Client: The target is Cupin from Phascolarctobacterium, possibly a single domain of it: MAVPAFAAESAPLHQTVKSLQKLEVKSAGNEHFTGEVVTAALYGPQAPSKSYAATVTFSPGARTYWHIHEMGQTLIVTEGTGWTQEWGKKPVMLKPGDIARCPPGVKHWHGGSAKMSMTHIALSEAGGTVTWLEPVSDEDYPKD

The starting nanobody, numbered sequentially like the target, is: EVQLVESGGGLVQAGGSLRLSCVASGITVSESPLAWYRQPPGNERDWVATIYEDYIDYADSVKGRFTVSRDNAKNTLYLQMNSLEPEDTATYYCWDLYGMIWGQGTLVTVSS

Structure prediction before any mutation:
């Protein structure tokens, strides 16, 4: 094999450490959310891993629309109180330390409680489709 | 405010090529995991490709025909589409995985 004329070799991978307090926070907008929702990036995919993660913070009363993750989604609550609900089941209150694991294909929503914000880590897989559905109405949203 | 604006769509015959662009503002393309999705008429959005740093991955249906890339100086994501087939007809969207923000989309029509 001739000496490769390919691009320069990539740099070796090294461990990184990031502080949650230094993360840049960005608005998630209102296309698929009711109320104020902000996110902060934790990490992105790095071959061979497809996983990525962000924090998501919901103001009181704020929540996702109903949606489906093709690859599933795991939520780890770090602050505040909130709700999650699988379609056809009762809402479940979330508190710090709770782990909500939504399997592939399951319609659900999550958000802050009516009186308190909620922050969770969302763990996801790149390459899957997210199907966004209807808003969670005020009638269906738990008021505490 | 994060904004993603797709362009470059159009009508092309099977076997042809197009290059789509997604100009970003409010995020830095070099620091964000970004993806292309497409929505065929009457169907759900399907994943096409993801790029983040050295990570690049493609849906099986487009491997070898599509190439995702970016120009960090222009804060722009690209999708080079070659050997287009009628099944590639769709509205193409760029997506910011962290911020969960879609662009407005650009329509690609591949005639047989």

Consultant: Every structure and outcome here is a computed prediction rather than a measurement.

Client: What happens with Tyr52→Trp in the binder's CDR2?

Consultant: It is predicted to destabilize the complex. The binder's Tyr52 rests against the target's loop at Gly44 and Pro45, whereas the Trp variant has no reliable pose. The larger ring may fit that loop poorly. The starting design remains the parent sequence.

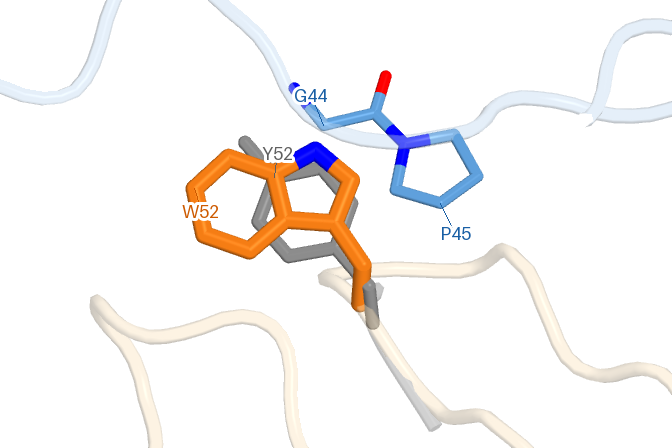
Tyr52→Trp beside target Gly44 and Pro45, with the old side chain gray, the new one orange and target residues blue. Dashes in these pictures mark polar contacts in a single prediction; the text counts only contacts that most of the models share.

Client: How about Tyr55→Trp/Ile101→Met, in CDR2 and CDR3?

Consultant: The pair is predicted to destabilize the complex greatly and is dropped. In the parent sequence, Tyr55 lies along target Pro45, Gln46 and Ala47, and Ile101 meets target Ala28. The variant cannot be placed with confidence, and either mutation could be responsible.

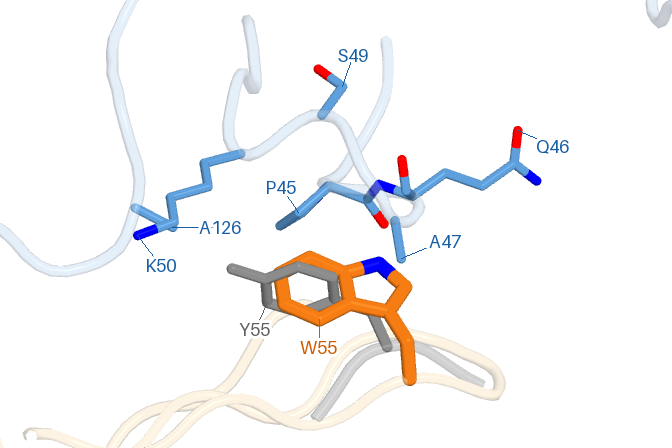
Tyr55→Trp, overlaid on the earlier design's pose, near target Pro45, Gln46, Ala47 and Lys50.

Client: What does Ile27→Phe/Pro33→Ser do in CDR1?

Consultant: A large destabilization is predicted, so the parent sequence stays. Ile27 leans on target Lys26, and Pro33 grazes target Pro45. The mutations add an aromatic ring and swap a rigid residue for a small polar one, but with no dependable pose, the cause is unclear.

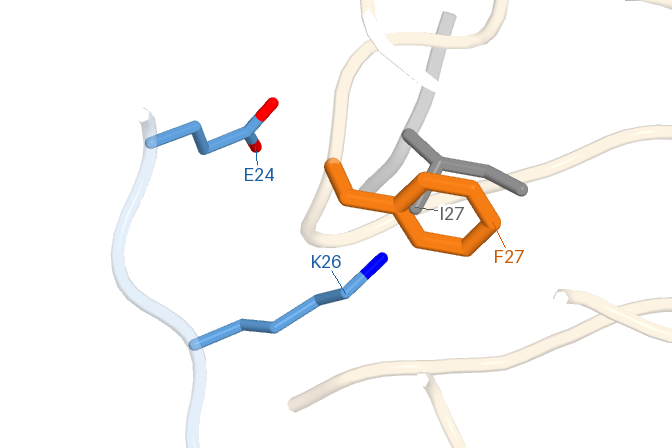
Ile27→Phe near target Glu24 and Lys26.

Client: And Leu97→Met in CDR3?

Consultant: Predicted stability is essentially unchanged, and Leu stays. Leu97 sits against Tyr52 on one of the target's strands. Met keeps that contact and also reaches target Ala126, to no evident benefit. Either hydrophobic chain seems able to cover the ring.

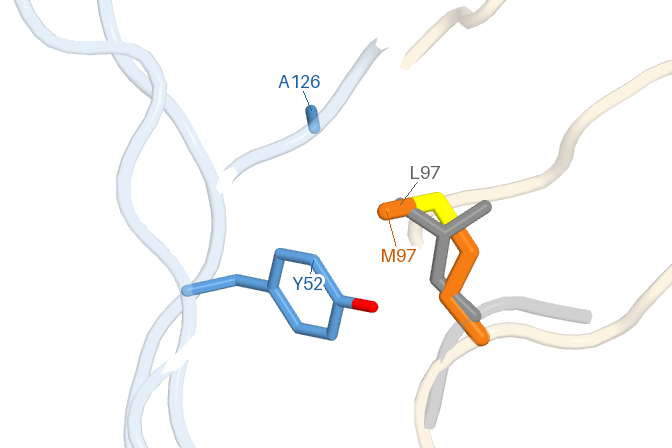
Leu97→Met with target Tyr52 and Ala126.

Client: What about Leu97→Gly?

Consultant: That is predicted to destabilize the complex, and it is not kept. Gly has no side chain to lay against target Tyr52, and the pose becomes uncertain. The lost contact, a more flexible CDR3, or both could account for it.

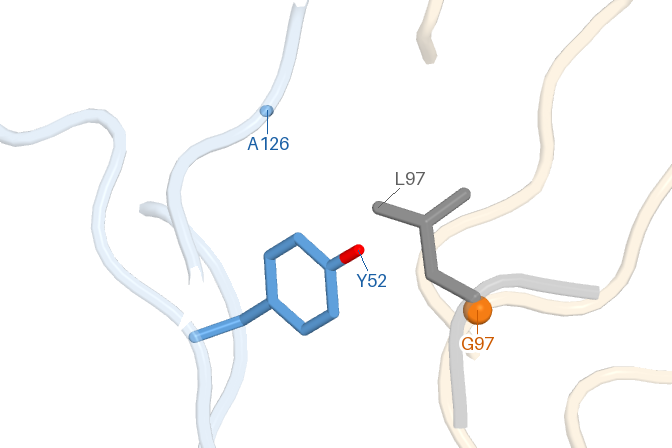
Leu97→Gly with target Tyr52 and Ala126.

Client: How does Tyr55→Phe/Tyr98→Phe fare, in CDR2 and CDR3?

Consultant: It is predicted to stabilize the complex and becomes the parent sequence. Each ring loses its hydroxyl. Phe55 stays along target Pro45, Gln46 and Ala47 and adds Lys50. Phe98 gives up hydrogen bonds to the backbone of target Tyr43 and Gly44, yet still touches both, along with Ala41, and now meets target Tyr52. Its backbone hydrogen bond to target Thr39 survives, and binder framework Glu44 gains contact with target Thr131.

These largely nonpolar surfaces may suit plain rings, though neither mutation can be credited alone.

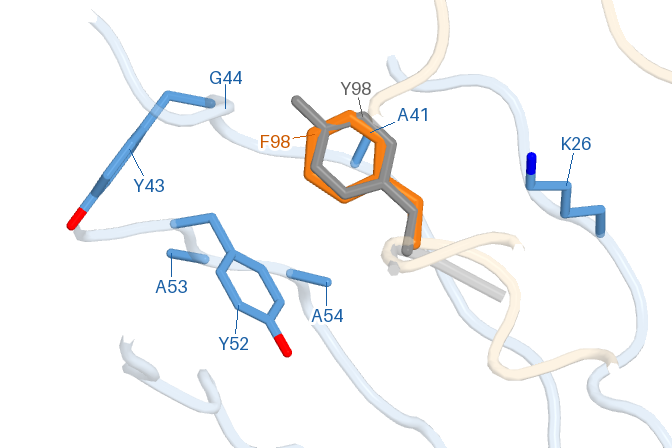
Tyr98→Phe among target Ala41, Tyr43, Gly44 and Tyr52.

Client: What comes of Asp57→Tyr in CDR2?

Consultant: The complex is predicted to be strongly destabilized, so Asp stays. Asp57 forms a salt bridge with target Lys50, which a neutral Tyr cannot do, and no trustworthy pose emerges. The charge pair probably helps anchor CDR2, although the ring's bulk may also matter.

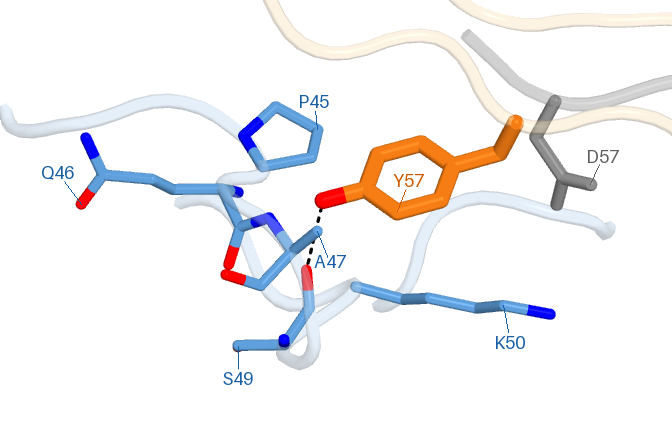
Asp57→Tyr near target Lys50 and the loop from Pro45 to Ser49.

Client: And Phe55→Tyr/Phe98→Leu?

Consultant: This trial is predicted to destabilize the complex and is set aside. The restored Tyr55 keeps target Pro45, Ala47 and Lys50 but loses Gln46. Leu98 touches target Ala41 and Ala54, losing Tyr43, Gly44, Tyr52 and the backbone hydrogen bond to Thr39. That suggests a flat ring spans this patch better than a branched chain, but the returning hydroxyl at binder position 55 may contribute too.

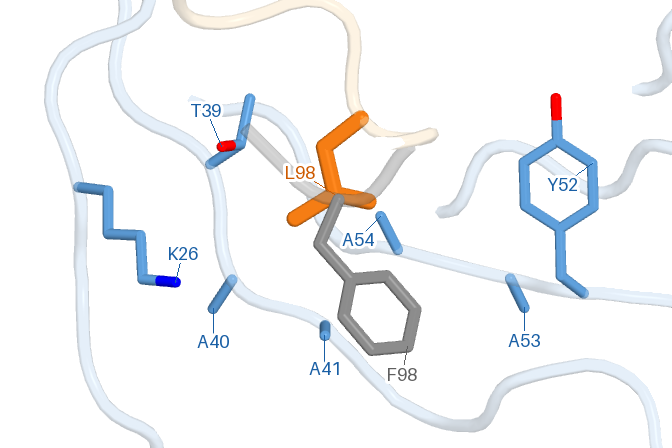
Phe98→Leu with target Thr39, Ala41, Tyr52 and Ala54.

Client: What does Pro33→Leu do in CDR1?

Consultant: It is predicted to stabilize the complex substantially, giving a new parent sequence. Where Pro33 only brushes target Pro45, Leu33 settles against both Pro45 and Tyr52 of the target. The longer hydrophobic chain plausibly fills a gap between the two rings.

The binder's framework contacts change too: Tyr37 gains contact with target Thr129 and a hydrogen bond to the Val130 backbone, and Trp47 meets target Gly128. Binder Phe98 loses touch with target Gly44.

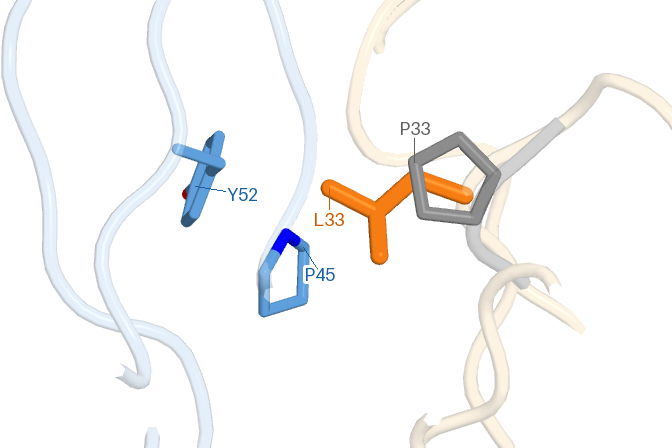
Pro33→Leu with target Pro45 and Tyr52.

Client: How about Phe55→Ser/Leu97→Trp, in CDR2 and CDR3?

Consultant: The prediction is a large destabilization, and neither mutation is kept. Ser55 hydrogen-bonds to the backbone of target Pro45 and touches Gln46, but loses the ring's contacts with Ala47 and Lys50. Trp97 keeps target Tyr52 and adds Val130.

The binder also shifts. Its Tyr37 loses the hydrogen bond to target Val130, its Trp47 lets go of target Thr129, and its Glu31 approaches the like-charged target Glu24. Shrinking one side chain while enlarging another may unseat it, despite the new contacts.

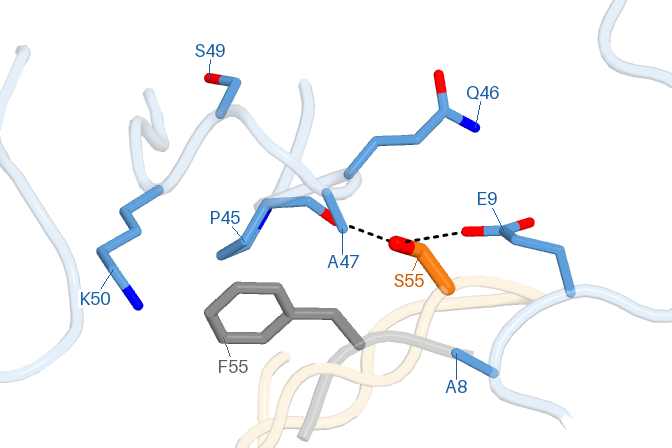
Phe55→Ser near target Pro45, Gln46, Ala47 and Lys50.

Client: What happens with Gly26→Asp in CDR1?

Consultant: Stability is predicted to stay about level, so the parent sequence stands. Binder Gly26 only skims target Lys26. An acid might be expected to pair with that lysine, but Asp26 makes no lasting contact with the target.

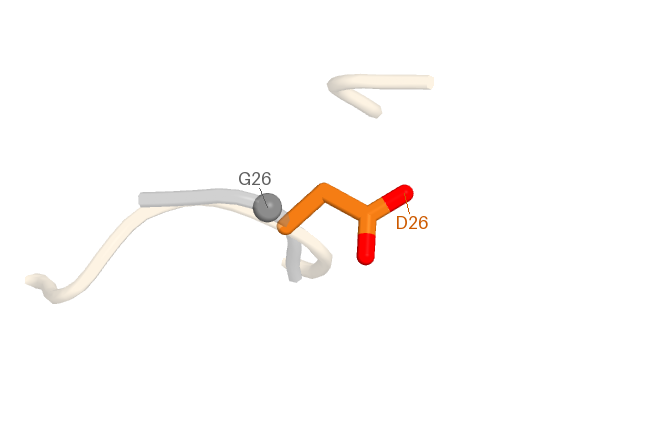
Gly26→Asp, with no target residue close enough to be drawn.

Client: And Ile27→Gln/Tyr52→Thr, in CDR1 and CDR2?

Consultant: Together they are predicted to destabilize the complex severely, and both are discarded. Ile27 has only marginal contact with target Lys26 in this parent sequence, while binder Tyr52 covers target Gly44 and Pro45. Losing that ring is the likelier cause, but the mutations come together and the variant has no reliable pose.

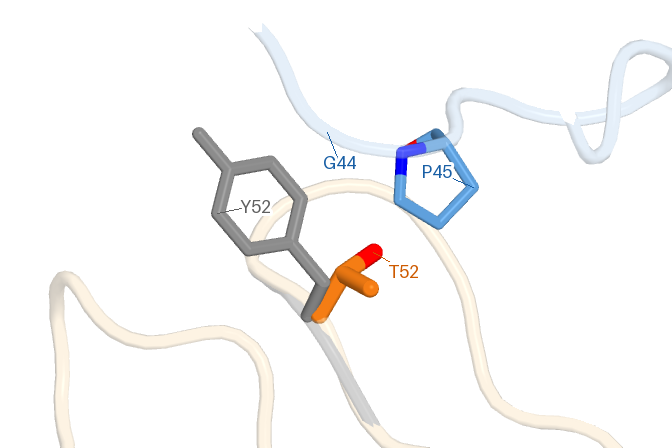
Tyr52→Thr, overlaid on the earlier design's pose, beside target Gly44 and Pro45.

Client: What about Thr50→Leu/Asp57→Tyr, both in CDR2?

Consultant: A major destabilization is predicted, leaving the parent sequence as it is. Binder Thr50 lightly touches target Ala126 and Gly127, and Leu50 makes firmer contact with Ala126. Tyr57 lies against target Lys50 and Gly127, with a hydrogen bond to the lysine replacing the salt bridge. Binder Trp47 loses target Gly128 and Thr129.

Since Asp57→Tyr also fares badly alone, the missing charge is a likely cause. The effect of Leu50 itself is unknown.

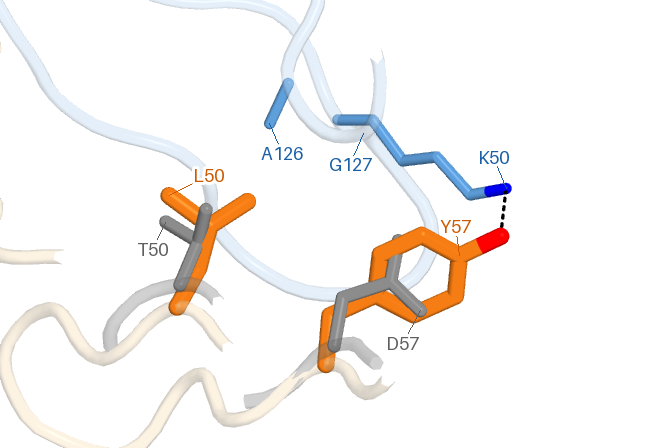
Thr50→Leu/Asp57→Tyr with target Lys50, Ala126 and Gly127.

Client: How does Ile27→Tyr/Trp95→Gln turn out, in CDR1 and CDR3?

Consultant: The pair is predicted to leave stability much the same and is not adopted. Tyr27, like Ile, hardly reaches target Lys26. Trp95 rests on target His32, whereas Gln95 finds no steady partner. Binder Tyr37 also loses its hydrogen bond to target Val130, and binder Trp47 loses target Gly128 and Thr129. The contacts do not explain why these losses cost so little.

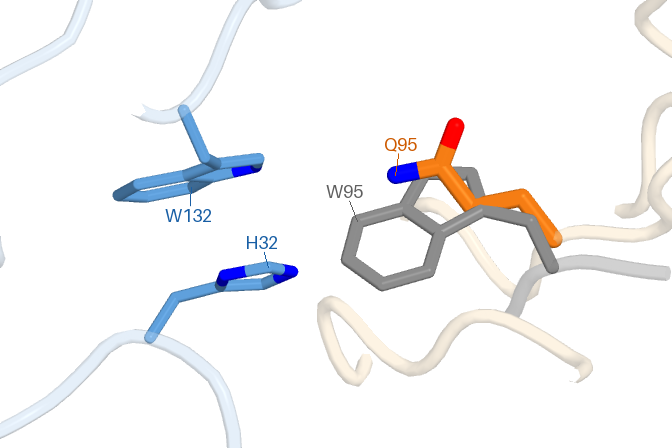
Trp95→Gln near target His32 and Trp132.

Client: What does Leu97→Glu/Gly99→Phe do in CDR3?

Consultant: It is predicted to stabilize the complex, and the parent sequence takes both mutations. Glu97 still lies against target Tyr52 and adds a hydrogen bond to it, chemistry that suits a ring bearing a hydroxyl. Phe99 keeps the backbone-to-backbone hydrogen bond that Gly makes with target Gly29, while its ring reaches target Lys26 and Thr39.

Elsewhere, the backbone of binder Gly26 hydrogen-bonds to target Lys26 and binder Phe55 meets target Ala126, while binder Tyr37 loses its hydrogen bond to target Gly128. Either mutation, or both, may supply the gain.

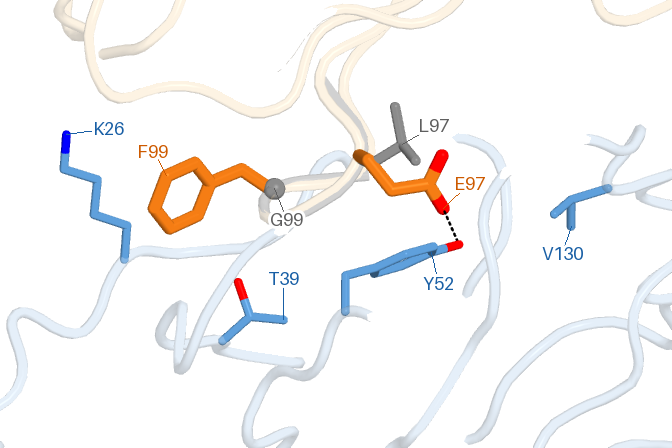
Leu97→Glu/Gly99→Phe with target Lys26, Thr39, Tyr52 and Val130.

Client: And Gly26→Ala in CDR1?

Consultant: No real change in stability is predicted, so Gly stays. Ala26 makes the same hydrogen bond to target Lys26. That bond uses the binder's backbone, which probably explains why a methyl group matters little.

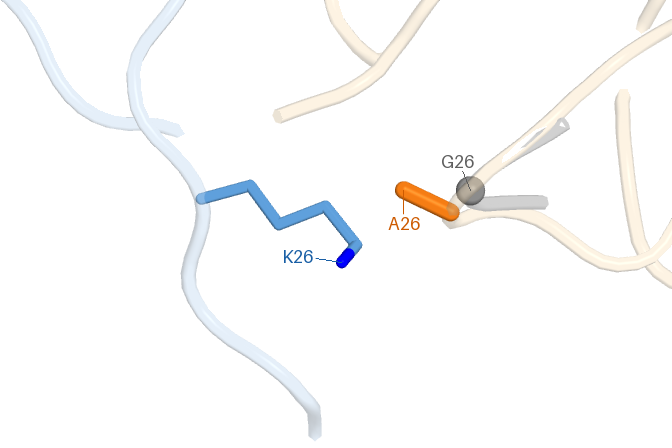
Gly26→Ala beside target Lys26.

Client: Which design comes out best overall?

Consultant: The one carrying Pro33→Leu/Tyr55→Phe/Leu97→Glu/Tyr98→Phe/Gly99→Phe. It is predicted to form a far more stable complex than the starting design, with a confidently modelled interface. Its sequence is: EVQLVESGGGLVQAGGSLRLSCVASGITVSESLLAWYRQPPGNERDWVATIYEDFIDYADSVKGRFTVSRDNAKNTLYLQMNSLEPEDTATYYCWDEFFMIWGQGTLVTVSS

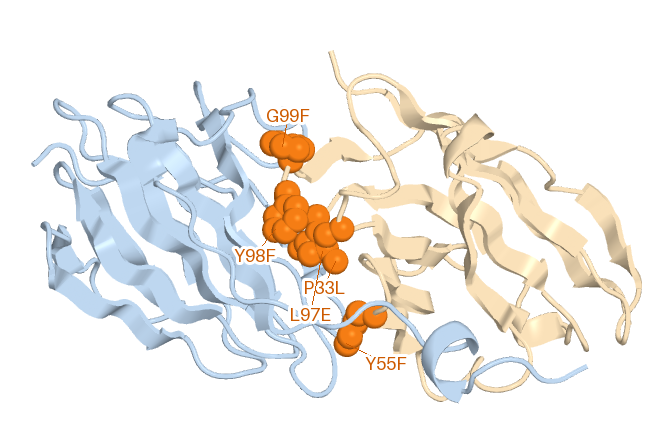
The whole final complex, with the target pale blue, the binder pale orange and side chains that differ from the start as orange spheres.

Client: What does this target want from a binder?

Consultant: The predictions favor nonpolar cover around target Pro45 and Tyr52, with a charge pair nearby. The clearest single gain is binder Leu33, which touches both. In the binder's CDR2, they favor Tyr52 against target Gly44 and Pro45, Phe55 along the same loop, and an acidic Asp57 facing target Lys50.

In the binder's CDR3, position 97 appears to need a side chain that reaches target Tyr52. Leu and Met serve about equally, and Glu is favored when paired with Phe99, whose ring meets target Lys26 and Thr39. Phe98 covers target Ala41 and Tyr43. Binder framework residues Tyr37 and Trp47 lie along target Gly127 to Val130, though neither is tested by mutation.

The predictions argue against Trp at binder position 52, Tyr at 57 and Gly at 97. Ser or Trp at 55, Thr at 52, Trp at 97 and Leu at 98 are suspect, but appear only in paired mutations. Changes at binder position 26 offer little.